Interviewer: The target is an enoyl-CoA hydratase/isomerase family protein from Mycobacterium sp.

Target sequence: MNSAEPKVRFTRDGPLGTVTLASPPLNLIGQQLISDLLAALGQVEAAEGLRALVLRGEGKVFSAGADVALFAGMTAHQLRPLIGSFLDLGHRIERLPYPTLAAVHGTCMAGGFELALFCDLIWAAEGTMLGLPETRLGIVPLAGGIERIATRAGLSRAREVALGAELHTAEEFAAWGVIARVLAADELHSAAVEFASRLAAGPTRAFAVVKELTRAYTAGGVAGADALLADAAVGLFDTEDARGGISSFLTSGPGHATFAGR

Starting nanobody, numbered sequentially like the target: QVQLVETGGGLVQAGGSLRLSCAASGNGFNVIEWGWYRQAPGKQRELVAAIDTLGKTNYADSVQGRFTISRDNAKNAVYLQMNSLTPEDTAVYFCNAEVVDWRDFPKLYDYWGQGTQVTVSS

Designer: All structures and binding outcomes here are computational predictions, and none has been measured.

Interviewer: Does N58K/P106A/D110N make the nanobody a better predicted binder?

Designer: Yes, and this design becomes the current lead. In CDR3, Pro106 rests against the target's Leu28, Ala64 and Met109. The smaller alanine keeps only Ala64, while the binder's Phe105 gains the target's Pro133. Positions 58 and 110 make no lasting contact before or after. No single mutation can take the credit.

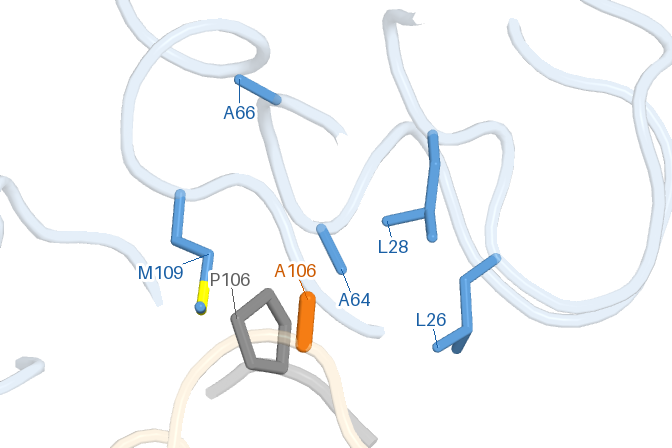
P106A near target Leu28, Ala64 and Met109, with the old side chain gray, the new one orange and target residues blue. These views use one predicted model apiece and draw its polar contacts as dashes; the description keeps to bonds found in a majority of the models.

Interviewer: Can you say whether the current lead should attach better after L54K?

Designer: No, it is predicted to attach less well. Leu54 in CDR2 lies against the target's His105 and His189. Lysine keeps His105 and hydrogen-bonds to the target's Gly59 backbone, but loses His189 and brings positive charge near the target's Arg56. Repulsion may add to the cost of poorer packing.

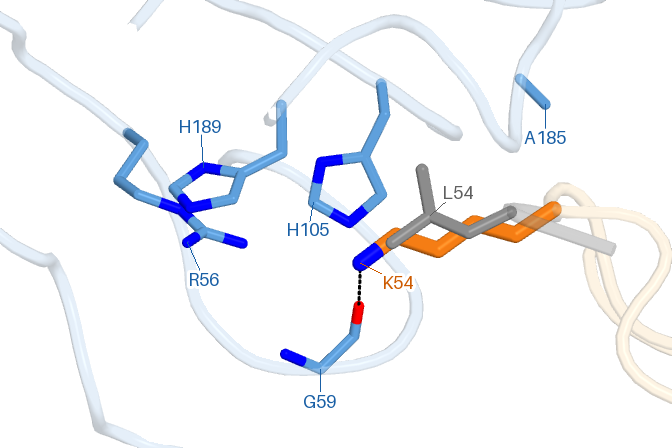
L54K with target Arg56, Gly59, His105 and His189.

Interviewer: Is G55A predicted to strengthen or weaken binding?

Designer: To strengthen it, so it joins the current lead. Gly55 in CDR2 only grazes the target's Ala185, and alanine brushes Asp186 too. The added methyl may fill a little space or steady the loop.

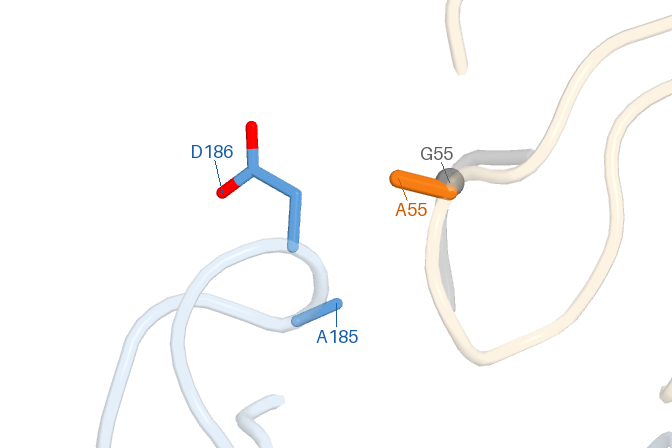
G55A with target Ala185 and Asp186.

Interviewer: Judge Y109E: does predicted binding drop?

Designer: No, it holds steady, and the current lead stays. Neither side chain at this CDR3 position keeps contact with the target, which may explain why trading a ring for a charge matters little.

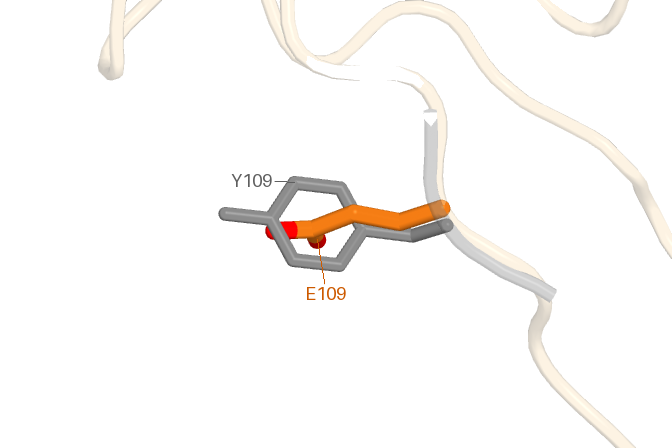
Y109E, with no target residue close enough to draw.

Interviewer: If we introduce N30H/I32V/L54A, should we expect improvement?

Designer: No, expect a large decline. In CDR1, His30 preserves asparagine's hydrogen bonds to the target's Gly106 and Thr107. Val32, shorter than isoleucine, keeps the target's Val61 but loses Lys60, and the binder's Glu33 also stops packing there. Ala54 loses both target histidines. The smaller side chains probably leave gaps, though their effects cannot be separated.

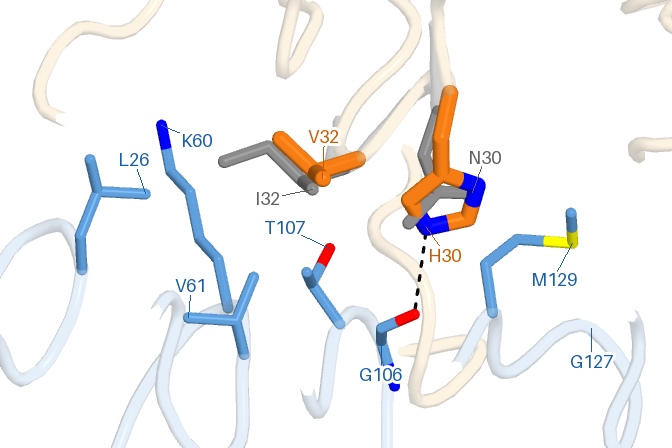
N30H/I32V with target Lys60, Val61, Gly106 and Thr107.

Interviewer: Does W102Y make a better predicted binder?

Designer: No, it's no different, so we keep tryptophan. Trp102 in CDR3 covers the target's Met109, Arg136, Ala165, Glu166 and Leu167. Tyrosine retains all but Ala165, suggesting that a smaller aromatic ring suffices.

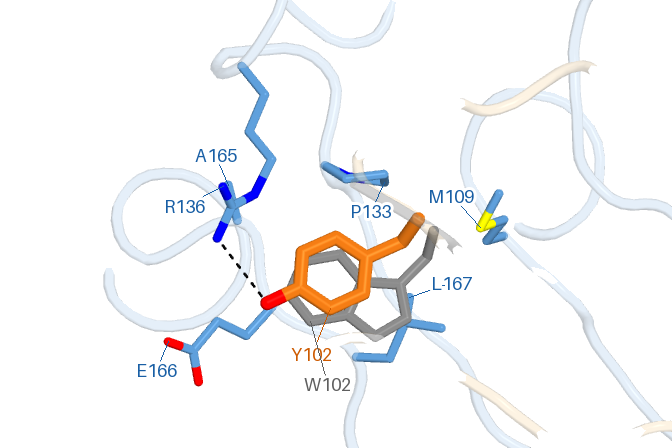
W102Y with target Met109, Arg136, Ala165, Glu166 and Leu167.

Interviewer: Would you expect tighter attachment after F105Y?

Designer: No, the prediction is about as before, and Phe105 stays. This CDR3 ring sits against the target's Val68, Pro133, Arg136 and Leu137, whereas tyrosine keeps only Val68. The contacts don't explain why that loss costs so little.

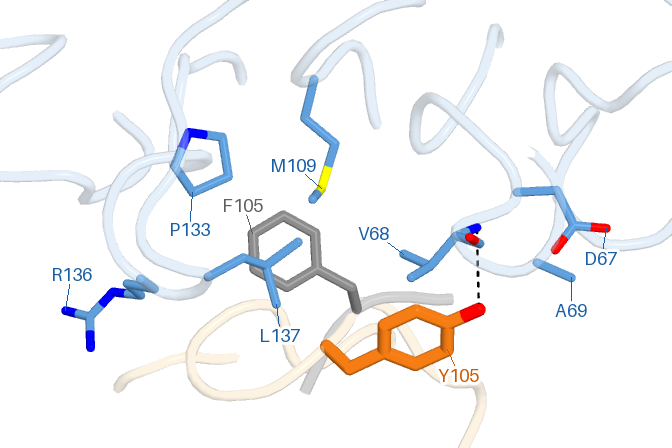
F105Y with target Val68, Pro133, Arg136 and Leu137.

Interviewer: Is R103T predicted to strengthen or weaken binding?

Designer: Neither, so the current lead stands. Arg103 in CDR3 leans on the target's Arg136, which threonine hardly reaches. Losing that packing may be offset by removing a positive charge beside another.

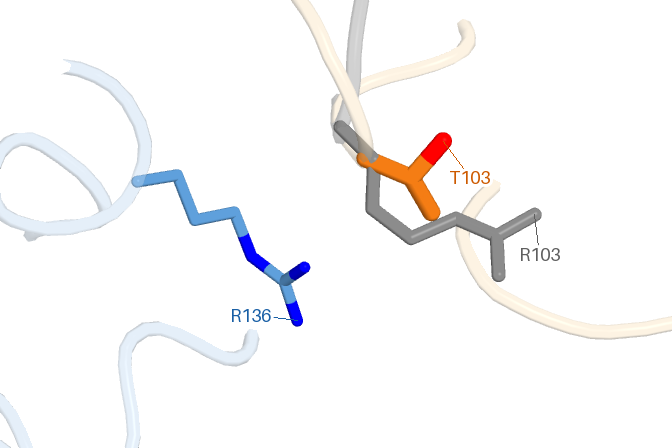
R103T with target Arg136.

Interviewer: Judge I32L/L108F: does predicted binding drop?

Designer: Yes, it drops. Leu32 still meets the target's Lys60 and Val61, and Phe108 in CDR3 still meets Pro25 and Leu26. These unchanged partners don't explain the decline, although either new shape might fit less comfortably.

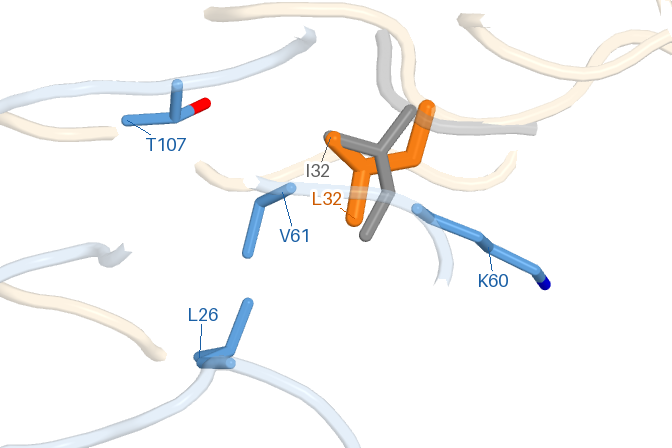
I32L with target Leu26, Lys60, Val61 and Thr107.

Interviewer: If we introduce I32L/L54G, should we expect improvement?

Designer: No, expect a steep decline. Glycine has no side chain to reach the target's His105 and His189, and Leu32 now misses Lys60. The binder's Thr53 also loses its hydrogen bond to the Lys60 backbone, and framework Asn73 leaves the target's Gly127. Together, the mutations seem to loosen the whole patch.

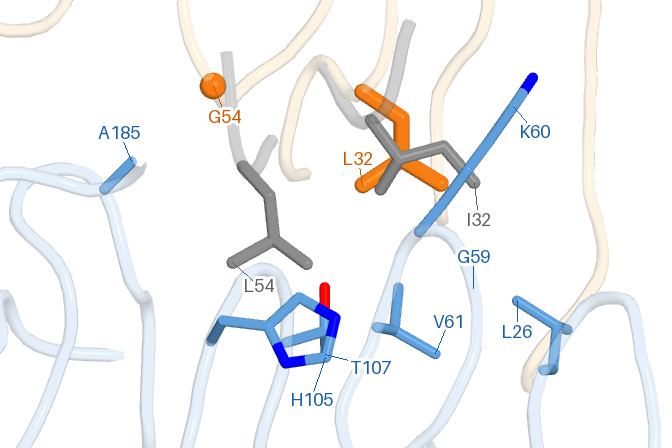
I32L/L54G with target Lys60, Val61, His105 and Ala185.

Interviewer: Does E33D make a better predicted binder?

Designer: No, it's much the same, and Glu33 stays. The shorter aspartate in CDR1 gives up packing against the target's Lys60 but preserves the salt bridge. Charge appears to matter more than length here.

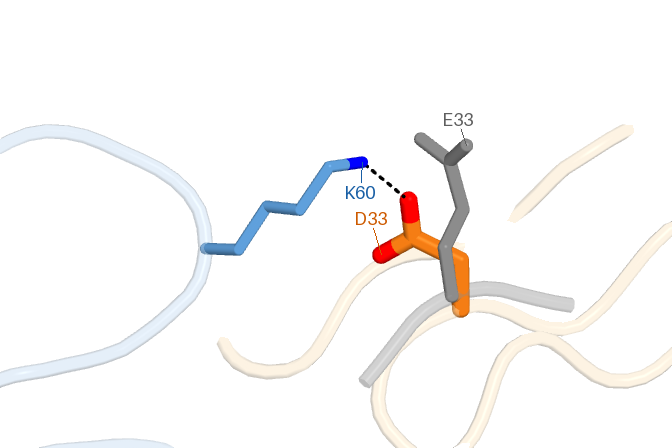
E33D with target Lys60.

Interviewer: Should the nanobody attach better after D52Q?

Designer: No, it is predicted to attach about as before, so Asp52 remains. This CDR2 residue only skims the target's Lys60, while the longer glutamine lies against it. Meanwhile, the binder's Leu54 trades the target's His189 for Leu188. These shifts may cancel out.

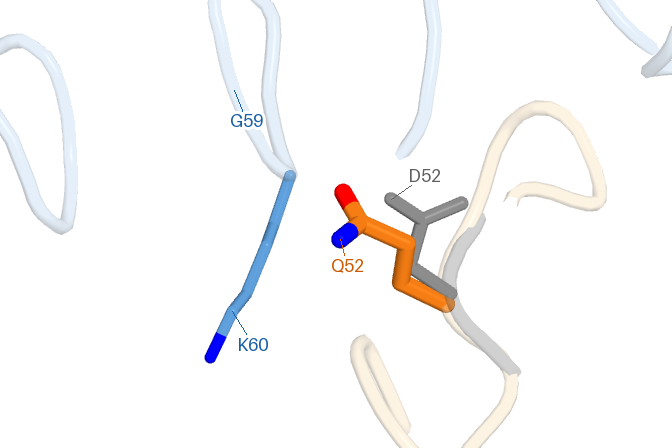
D52Q with target Gly59 and Lys60.

Interviewer: Is A55K/E98D/L108T predicted to strengthen or weaken binding?

Designer: To weaken it. Lys55 gains a salt bridge to the target's Glu126, and Asp98 in CDR3 keeps glutamate's bridge to Lys60. The smaller, polar Thr108 holds the target's Leu26 but loses Pro25. That lost hydrophobic contact could contribute, but no mutation is isolated.

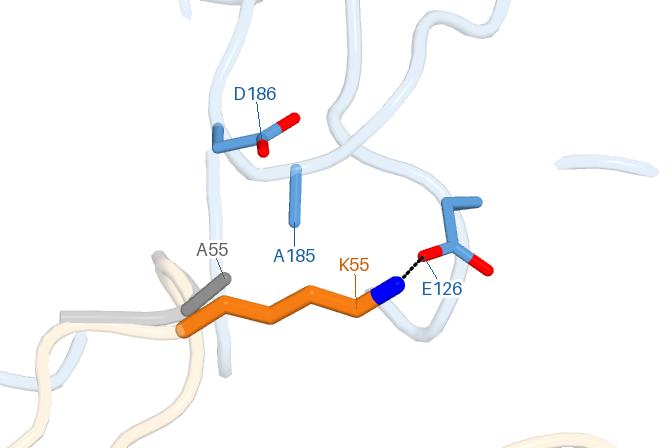
A55K with target Glu126, Ala185 and Asp186.

Interviewer: Judge L54F: does predicted binding drop?

Designer: Yes, sharply. Phenylalanine keeps the target's His105 but loses His189, and the binder's Glu33 stops packing against Lys60. With larger, smaller and charged replacements all appearing in worse designs, this site seems to need leucine's shape as well as its hydrophobicity.

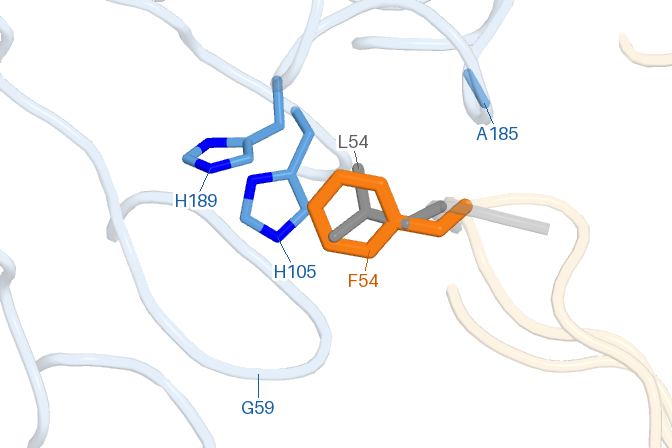
L54F with target Gly59, His105, Ala185 and His189.

Interviewer: If we introduce T53Y, should we expect improvement?

Designer: No, expect a large decline. Thr53 in CDR2 hydrogen-bonds to the target's Lys60 backbone and nestles against Gly106. Tyrosine instead bonds to the target backbone at Glu126, Gly127 and Thr128, while the binder's Glu33, Asn73 and Arg103 lose packing. The bulky ring probably shifts the binder, costing more than the new bonds repay.

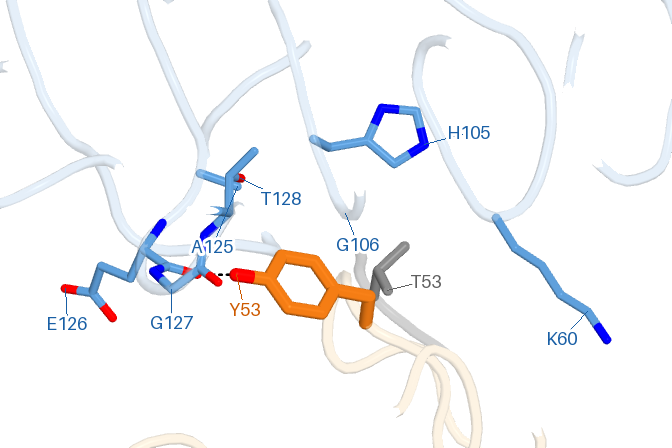
T53Y with target Lys60, Gly106, Glu126, Gly127 and Thr128.

Interviewer: Does N30H/F105N make a better predicted binder?

Designer: No, a worse one. His30 retains contact with the target's Gly106, Thr107 and Met129 and adds a hydrogen bond to the Gly127 backbone. Asn105 keeps only the target's Val68. Tyrosine did likewise without penalty, so those lost contacts alone are no explanation. Removing the ring could matter, as could adding histidine.

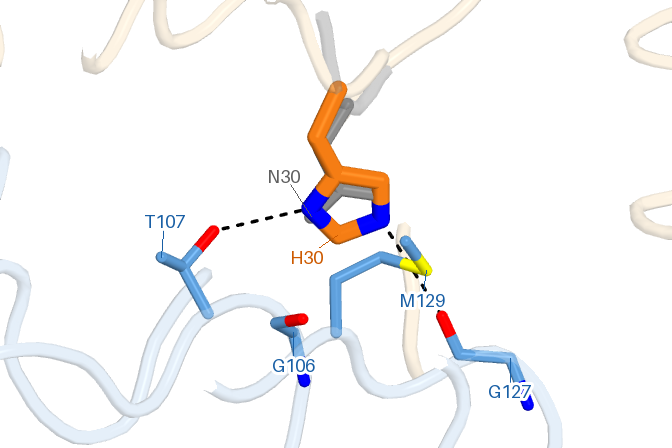
N30H with target Gly106, Thr107, Gly127 and Met129.

Interviewer: Can you say whether attachment should improve after D101L/D104E?

Designer: Yes, it is predicted to attach better, making this the current lead. Neither CDR3 position has a lasting target contact before or after. The binder's Phe105 gains the target's Glu134, while Ala106 loses Leu28, a contact that comes and goes between designs. The loop may settle differently, but the contacts leave the cause unclear.

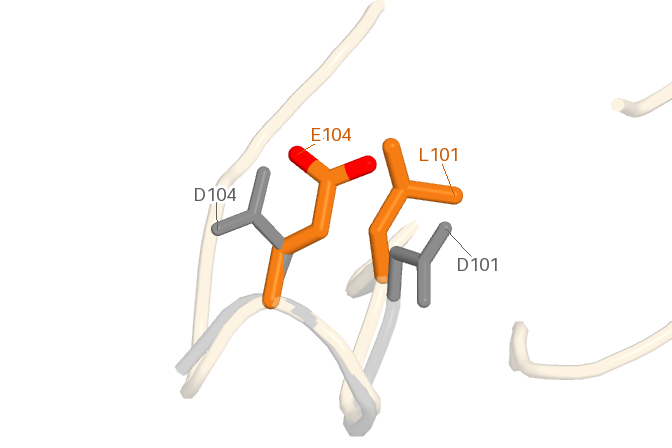
D101L/D104E, with no target residue close enough to draw.

Interviewer: Which design is best overall?

Designer: That one, carrying G55A/N58K/D101L/D104E/P106A/D110N. It is predicted to bind far better than the starting nanobody, with a confidently modelled interface.

Final sequence: QVQLVETGGGLVQAGGSLRLSCAASGNGFNVIEWGWYRQAPGKQRELVAAIDTLAKTKYADSVQGRFTISRDNAKNAVYLQMNSLTPEDTAVYFCNAEVVLWREFAKLYNYWGQGTQVTVSS

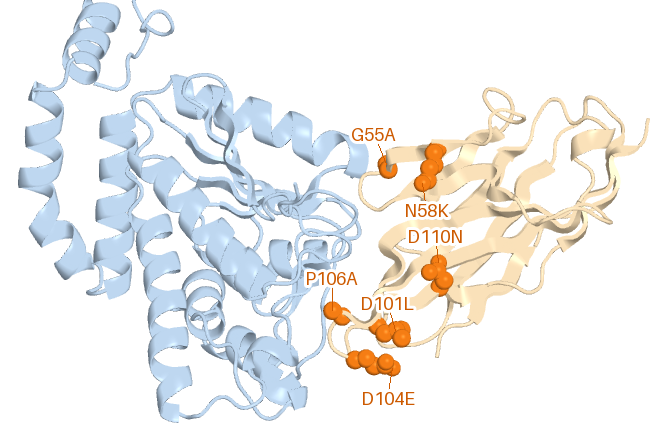
The whole final complex, with the target pale blue, the binder pale orange and side chains that differ from the start as orange spheres.

Interviewer: What does this target want from a binder?

Designer: The predictions favor a close-fitting CDR2, with compact Thr53 bonded to the target's Lys60 backbone, Leu54 against its His105 and His189, and alanine over glycine at 55. They favor keeping acidic residues at binder positions 33 and 98 beside Lys60. Binder Asn30 bonds to the target's Thr107, Ile32 covers Lys60 and Val61, and Leu108 covers Pro25 and Leu26. Their replacements all fare worse, though only in combinations.

In CDR3, the predictions support aromatic rings at 102, against the target's Met109 and Leu167, and at 105, against Val68. Tyrosine is tolerated at either. Positions with little direct contact are worth exploring too, since the improved designs leave most of the contacting residues intact. Avoid bulk at 53, replacing Leu54, and giving up an existing fit for extra hydrogen bonds or salt bridges.